The target is a DUF4232 domain-containing protein from Microbacteriaceae, and the sequence shown may be just one domain of it. The binding site is made mostly of loops, with small contributions from strands. The binder is a 79-residue minibinder.

Target sequence: MTVPASPSPSPSSSPVSSPAPTTAKTAAPVAECATAELTGSLGQGAGAAGTDTVPIILANRGSVSCTLQGWPGVSAVGGGDGAQIGPAATLDRSTPHATVTLAPGGSAQATVTSRASNAPNCDPKPSDGFRVYPPGQKASLFVTNKNSAATACSGTQDLSVGALH

Starting binder: GYYKFTLELYAKNDDGKYEDYNVEIDVLEGDVYADIYTKKQEFVYGTSKRKEALKILKKADKKKYKEFVKEFNLEEVED

Backbone model:
Amino acid sequence: MTVPASPSPSPSSSPVSSPAPTTAKTAAPVAECATAELTGSLGQGAGAAGTDTVPIILANRGSVSCTLQGWPGVSAVGGGDGAQIGPAATLDRSTPHATVTLAPGGSAQATVTSRASNAPNCDPKPSDGFRVYPPGQKASLFVTNKNSAATACSGTQDLSVGALH
Amino acid sequence: GYYKFTLELYAKNDDGKYEDYNVEIDVLEGDVYADIYTKKQEFVYGTSKRKEALKILKKADKKKYKEFVKEFNLEEVED
């Protein structure tokens, strides 16, 4: 006695490709700018009685947008070996500090203010430039002075820096 | 409210050695900032993100952190 096998017909269905559901584009979060994706330079400085200002400009040299929000860490350096001169810049919290998004090639700036010319305990040293930490970064970049006669105070707190904008 | 206070933090540096740091905590209109310096006042790290600043405060001084969170009615942070 043999039991007949019953083949089950499979319905043939070609799945019509459903149009992909229209999803709202989920923007990937824009990451903070890493130090390696930035270049630094100085903008045009200005002087007034007892104070000098200079913008530190951070530009996105990467191929992806990134954000900067807040204050860079800034220290004057010299001696040809990156030795810090004096205390790090204080952070001027009174400045606007909205998030800046840098497209590739875009830039933001933070203004450094020095009061060295009126600091009686300045103890000035020749400065090669600034060591700059982008917000939220532990790696720094070096920004060279445009003026080889630049000095920084080793004996007192004379630097402040505003937020990137 | 608080505008600025300083704490000490004992933590590893980039060379893997422990050292003491100064931590400045700023409170500005409900925002909390943290900035870390060496004892020689070399800048190490700074953040404008409240949760990150509170984690730094918690690591530096857990008692002060708890008092601060209670005083300002803030959400506690994860370790």

The complexes are computer models, and every binding outcome is a prediction drawn from them rather than a measurement. Each mutant is made from, and compared with, the working design, meaning the best one so far.

Q: What happens when binder Tyr45, in strand 4, is changed to Val?

A: The mutant scores below the starting design and is not carried forward. Tyr45 lies against target Gly136, Gln137 and Lys138, whereas with Val the binder cannot be placed reliably. A short, branched side chain probably cannot cover this loop as a broad ring does.

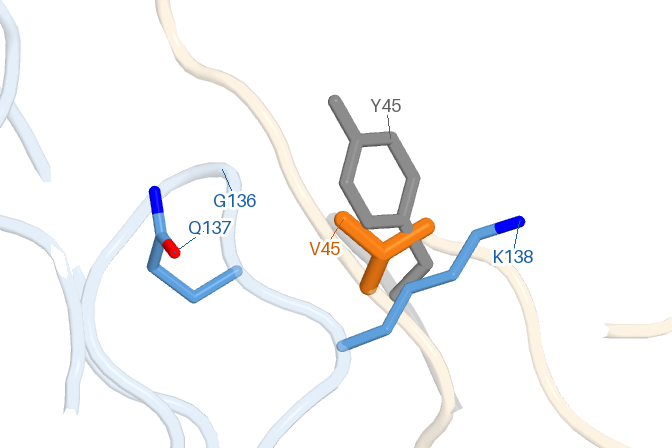
Tyr45 to Val beside target Gly136, Gln137 and Lys138, with the old side chain gray, the new one orange and the target's residues blue. Each close-up shows one of several predicted models, with close polar atoms joined by dashes; the discussion ignores those that don't recur across predictions.

Q: How does the binder fare with Leu28 to Phe in strand 2 and Val44 to Gln in strand 4?

A: It is a better predicted binder and becomes the working design. Leu28 rests on target Arg93, and Phe reaches Ser94 as well. Val44 only grazes target Gln137 and Lys138, while Gln lies against Met1. The pose shifts, and binder Asp31 gains a hydrogen bond to target His97. An aromatic face suits arginine's flat guanidinium group, but neither mutation can be credited alone.

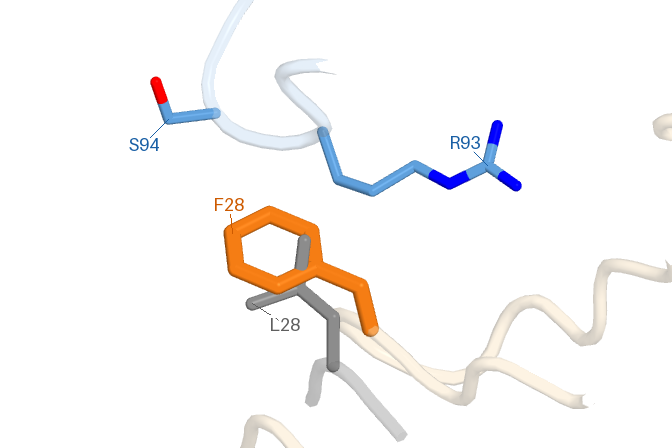
Leu28 to Phe, with target Arg93 and Ser94.

Q: What does Lys55 to Leu do in the binder's helix 1?

A: This mutant falls far below the working design. Lys55 has no lasting contact with the target, yet Leu leaves the binding position uncertain. The contacts do not explain the drop.

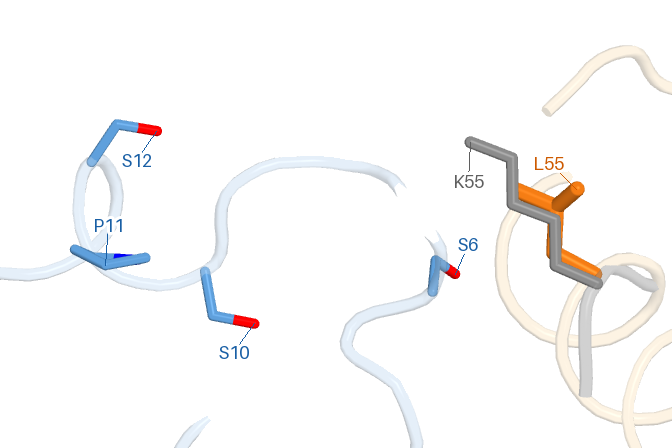
Lys55 to Leu, with target Ser6, Ser10, Pro11 and Ser12.

Q: What about Glu52 to Arg, in the same helix?

A: The result is a much poorer predicted binder. Glu52 makes no consistent target contact, and the Arg mutant has no dependable pose. The mutation reverses a charge, but no lost interface interaction accounts for the outcome.

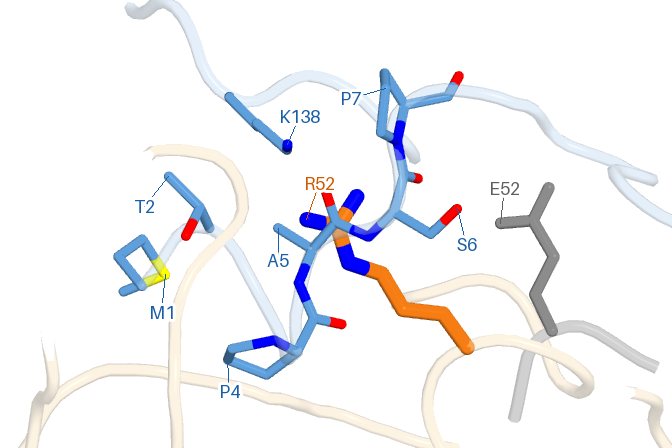
Glu52 to Arg, overlaid on the earlier pose, with target Met1, Thr2, Pro4 to Pro7 and Lys138.

Q: And Glu52 to Ala?

A: Ala also scores far below the working design, again without a reliable placement. Since a small neutral residue and a long positive one both fare badly, losing Glu may be what matters, perhaps for the binder's own fold or charge balance. Glu52 stays.

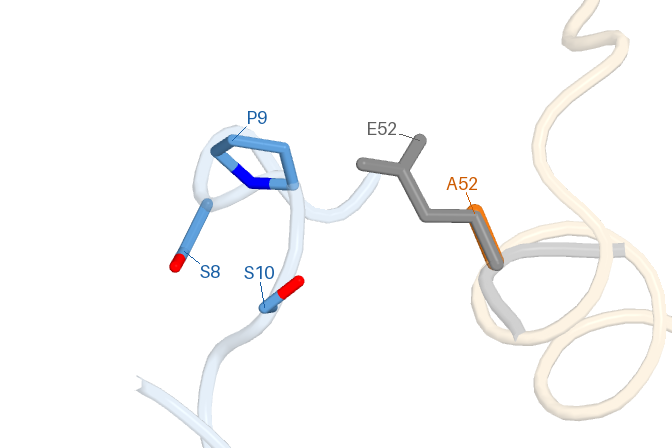
Glu52 to Ala, overlaid on the earlier pose, with target Ser8, Pro9 and Ser10.

Q: What comes of two binder loop mutations, Phe43 to Met and Asp79 to Ser?

A: Together they make a far poorer predicted binder. Phe43 sits against target Gly73 and Tyr133, while the terminal Asp79 has no regular partner. The mutant's pose is uncertain. Flexible Met may fit less snugly than a rigid ring, though the two effects cannot be separated.

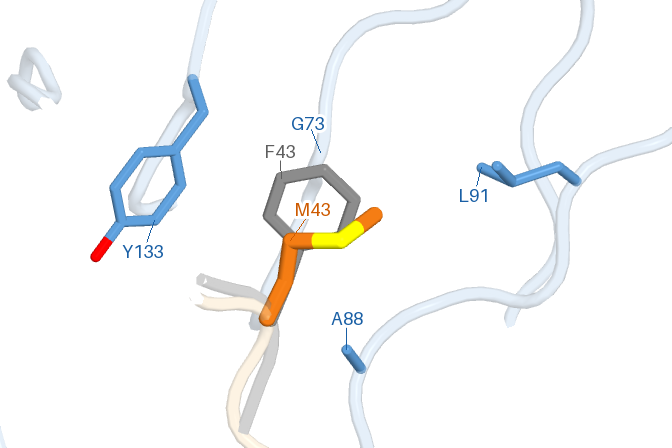
Phe43 to Met, overlaid on the earlier pose, with target Gly73, Ala88, Leu91 and Tyr133.

Q: What follows from Ile36 to Asn in binder strand 3 with Lys59 to Tyr in helix 1?

A: The pair scores well below the working design. Ile36 just brushes target Met1 and Lys59 leans on Val3, while the mutant finds no convincing pose. Polar Asn is less suited to strands than Ile and might unsettle the fold, but either mutation could be responsible.

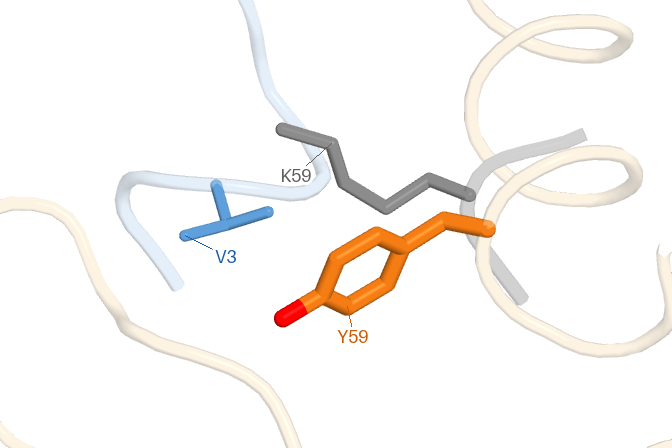
Lys59 to Tyr, overlaid on the earlier pose, with target Val3.

Q: How do Tyr21 to Val in binder strand 2 and Glu42 to Val in a loop turn out?

A: Predicted binding is much poorer. Tyr21 contacts target Met1 and Glu42 lightly touches Gln84, but the mutant cannot be positioned with confidence. It loses both a ring and a negative charge, and their shares in the result are unknown.

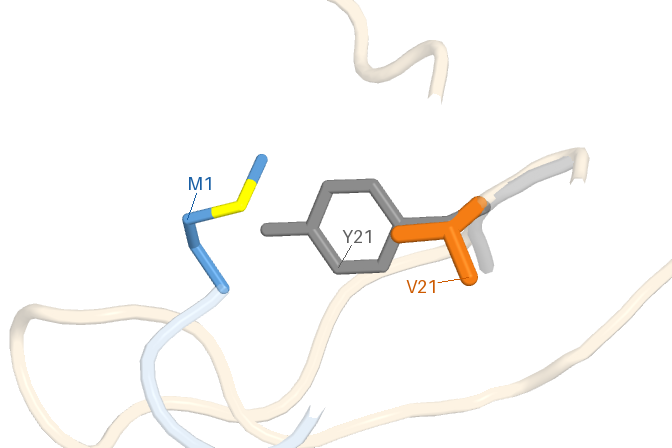
Tyr21 to Val, overlaid on the earlier pose, with target Met1.

Q: What is the effect of Asp31 to Arg in binder strand 3?

A: The mutant lands far below the working design. Asp31 hydrogen-bonds to target His97, and with Arg no clear pose emerges. A short carboxylate can accept a hydrogen bond from histidine, a role that long, positive Arg is unlikely to fill.

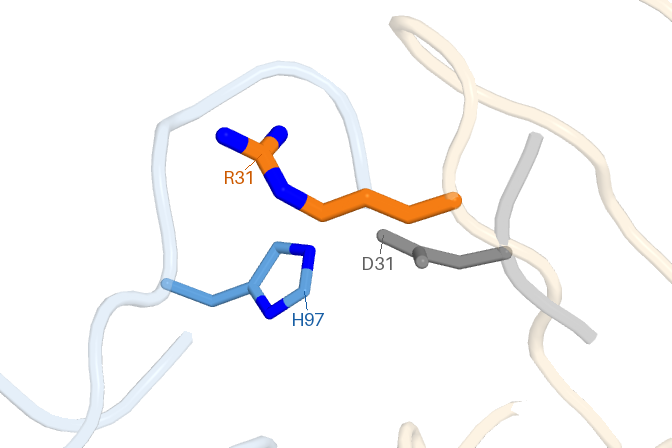
Asp31 to Arg, with target His97.

Q: What does Asp26 to Glu do in binder strand 2?

A: It scores above the working design and takes its place. Asp26 forms a salt bridge with target Arg93. Glu keeps that bridge and also packs against the arginine, plausibly because its extra methylene adds reach and surface. As the pose shifts, binder Tyr45 gains packing on target Gln137, and binder Tyr33 loses its hydrogen bond to target His97.

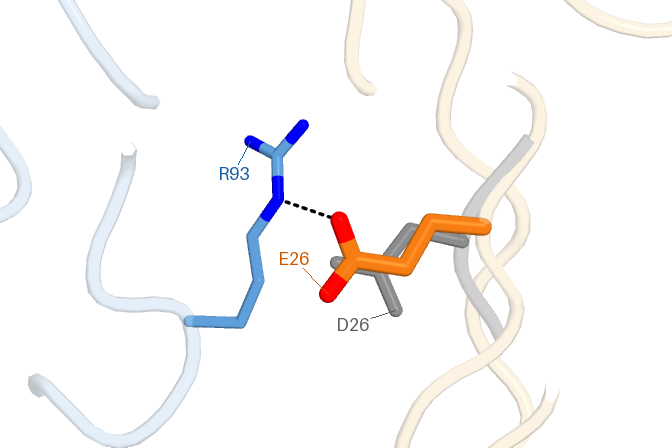
Asp26 to Glu, with target Arg93.

Q: How does Glu42 to Arg fare in the binder's loop?

A: It is a far poorer predicted binder. Glu42 only skims target Gln84, yet Arg leaves the pose unresolved, which so light a contact hardly explains. Both this mutant and the earlier one carrying Val42 remove a negative charge, so that charge may matter.

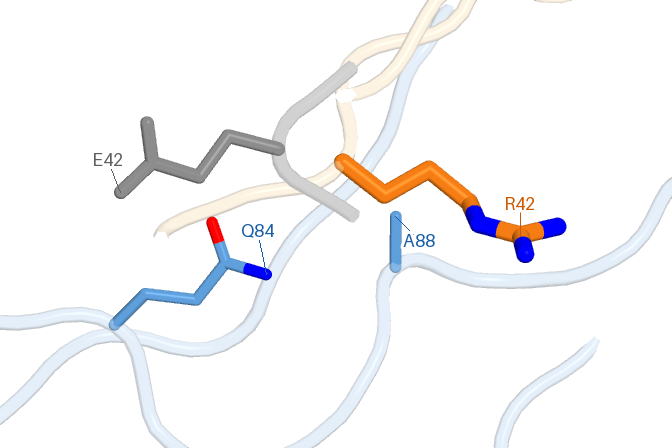
Glu42 to Arg, with target Gln84 and Ala88.

Q: What happens with Ser48 to Trp, in another binder loop?

A: The mutant scores below the working design. Ser48 hydrogen-bonds to target Gln69 and nestles against Trp71. In the mutant the binder adopts a different pose, with Trp48 on target Gly136, Gln137 and Lys138. The bulky indole probably cannot fit where Ser does, and its new contacts apparently do not compensate.

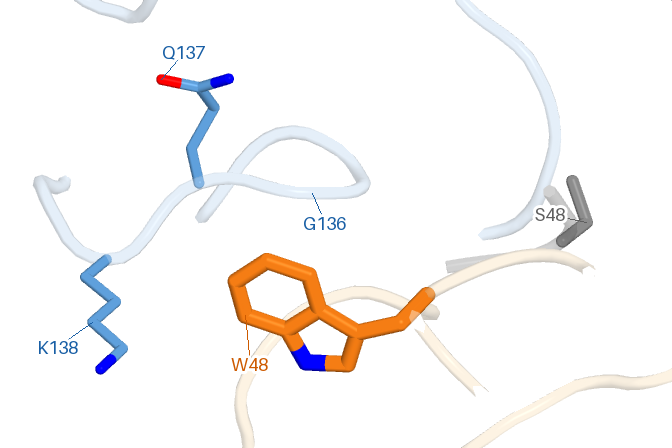
Ser48 to Trp, with the old binder overlaid on the new pose beside target Gly136, Gln137 and Lys138.

Q: What about Tyr33 to Asp in binder strand 3 together with Phe43 to Gly?

A: This combination is much poorer as a predicted binder. Tyr33 rests against target Trp71 and Arg93. Phe43 covers target Gly73 and Tyr133, and its backbone hydrogen-bonds to Tyr133. Without these rings, the binder has no trustworthy placement. Lost aromatic packing is a likely cause, although neither mutation is tested alone.

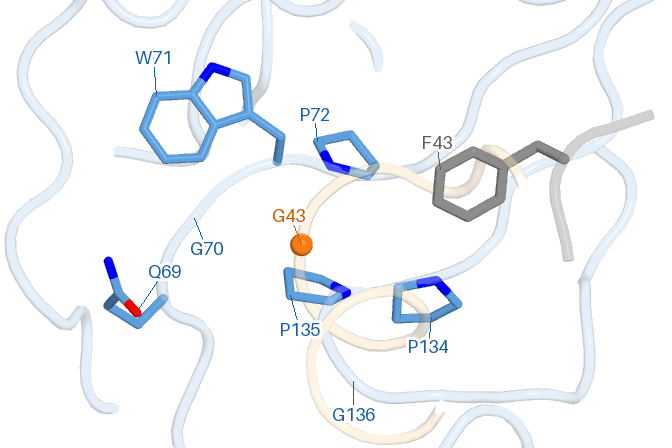
Phe43 to Gly, overlaid on the earlier pose, with target Gln69 to Pro72 and Pro134 to Gly136.

Q: And binder Tyr33 to Phe on its own?

A: Phe gives a better predicted binder, which becomes the working design. Like Tyr, it packs against target Trp71 and Arg93, so the contacts alone do not explain the gain. Tyr33 has already lost its hydrogen bond to target His97, and removing the hydroxyl may avoid burying an unpaired polar group.

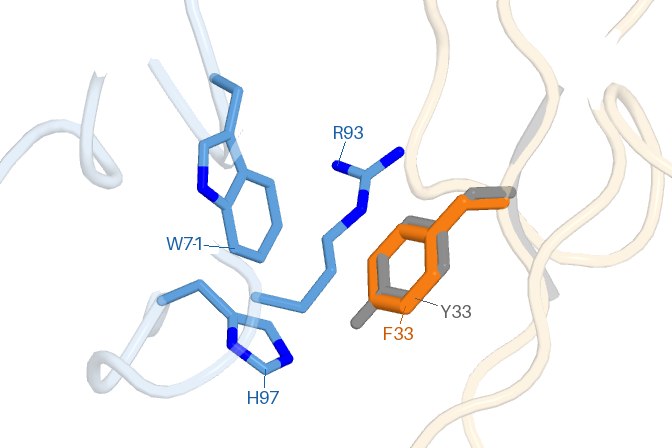
Tyr33 to Phe, with target Trp71, Arg93 and His97.

Q: What comes of Gln41 to Met in a binder loop?

A: It scores far below the working design. Gln41 lies against target Pro87 and makes hydrogen bonds involving the backbone with Gln84 and Ala88. With Met, the pose is in doubt. Met has the same backbone groups, so the polar Gln side chain may help hold this loop in a suitable shape.

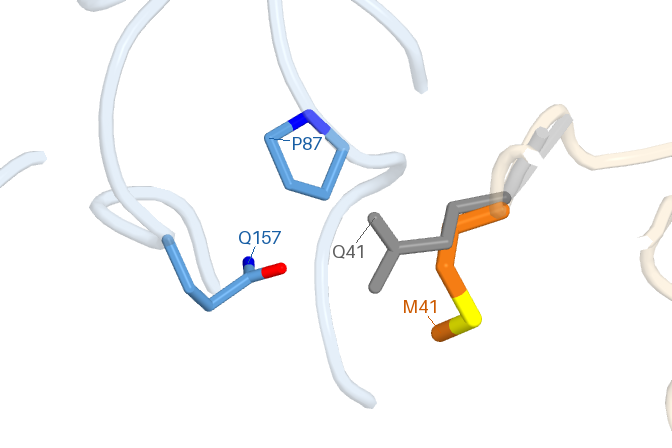
Gln41 to Met, with target Pro87 and Gln157.

Q: What is the effect of Gly46 to Asn in binder strand 4?

A: The mutant is a much poorer predicted binder. Gly46 makes a backbone-to-backbone hydrogen bond with target Gly136. Asn keeps it, hydrogen-bonds to the backbone of target Trp71 and touches Leu91. Elsewhere, binder Phe33 gains contact with target His97, but binder Phe28 comes off Arg93. A side chain here may crowd a close backbone approach, so added contacts need not mean a better fit.

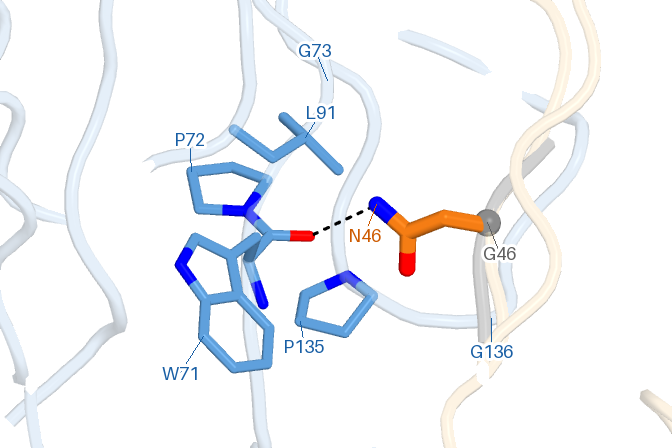
Gly46 to Asn, with target Trp71, Pro72, Gly73, Leu91, Pro135 and Gly136.

The best design overall carries Asp26 to Glu, Leu28 to Phe, Tyr33 to Phe and Val44 to Gln. It scores far above the starting design, and its interface is predicted with confidence.

Final binder: GYYKFTLELYAKNDDGKYEDYNVEIEVFEGDVFADIYTKKQEFQYGTSKRKEALKILKKADKKKYKEFVKEFNLEEVED

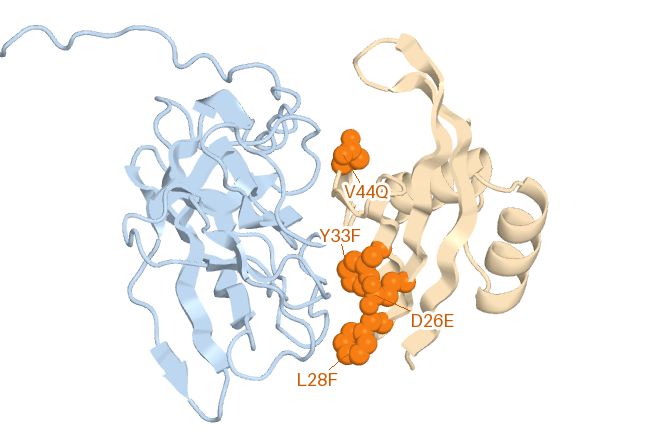
The whole final complex, with the target pale blue, the binder pale orange and the side chains that differ from the start as orange spheres.

The predictions favor surrounding target Arg93 with acidic and aromatic side chains. Binder Glu26 and Asp35 form salt bridges with it, while Phe28 and Phe33 pack against it, with Phe33 also meeting target Trp71. Glu is preferred to Asp at 26, and Phe to Tyr at 33. The support for Phe28 is shared with Gln44. Nearby, short, acidic Asp31 suits target His97.

Across the rest of the site, the models favor aromatic Tyr45 on target Gly136 to Lys138 and, less conclusively, Phe43 on target Gly73 and Tyr133. They also favor polar Gln41 by target Pro87 and Ala88, Gly46 against the backbone of target Gly136, and a small residue such as Ser at 48. Binder Tyr37 on target Ala88 and the salt bridge from binder Lys49 to target Glu32 are present too, though, like Asp35, they are untested.

The predictions argue against shrinking the interface rings, adding bulk at binder positions 46 or 48, and placing Arg at 31 or 42. They also favor keeping binder Glu52 and Lys55, whose tested replacements are much poorer predicted binders even though neither residue steadily touches the target.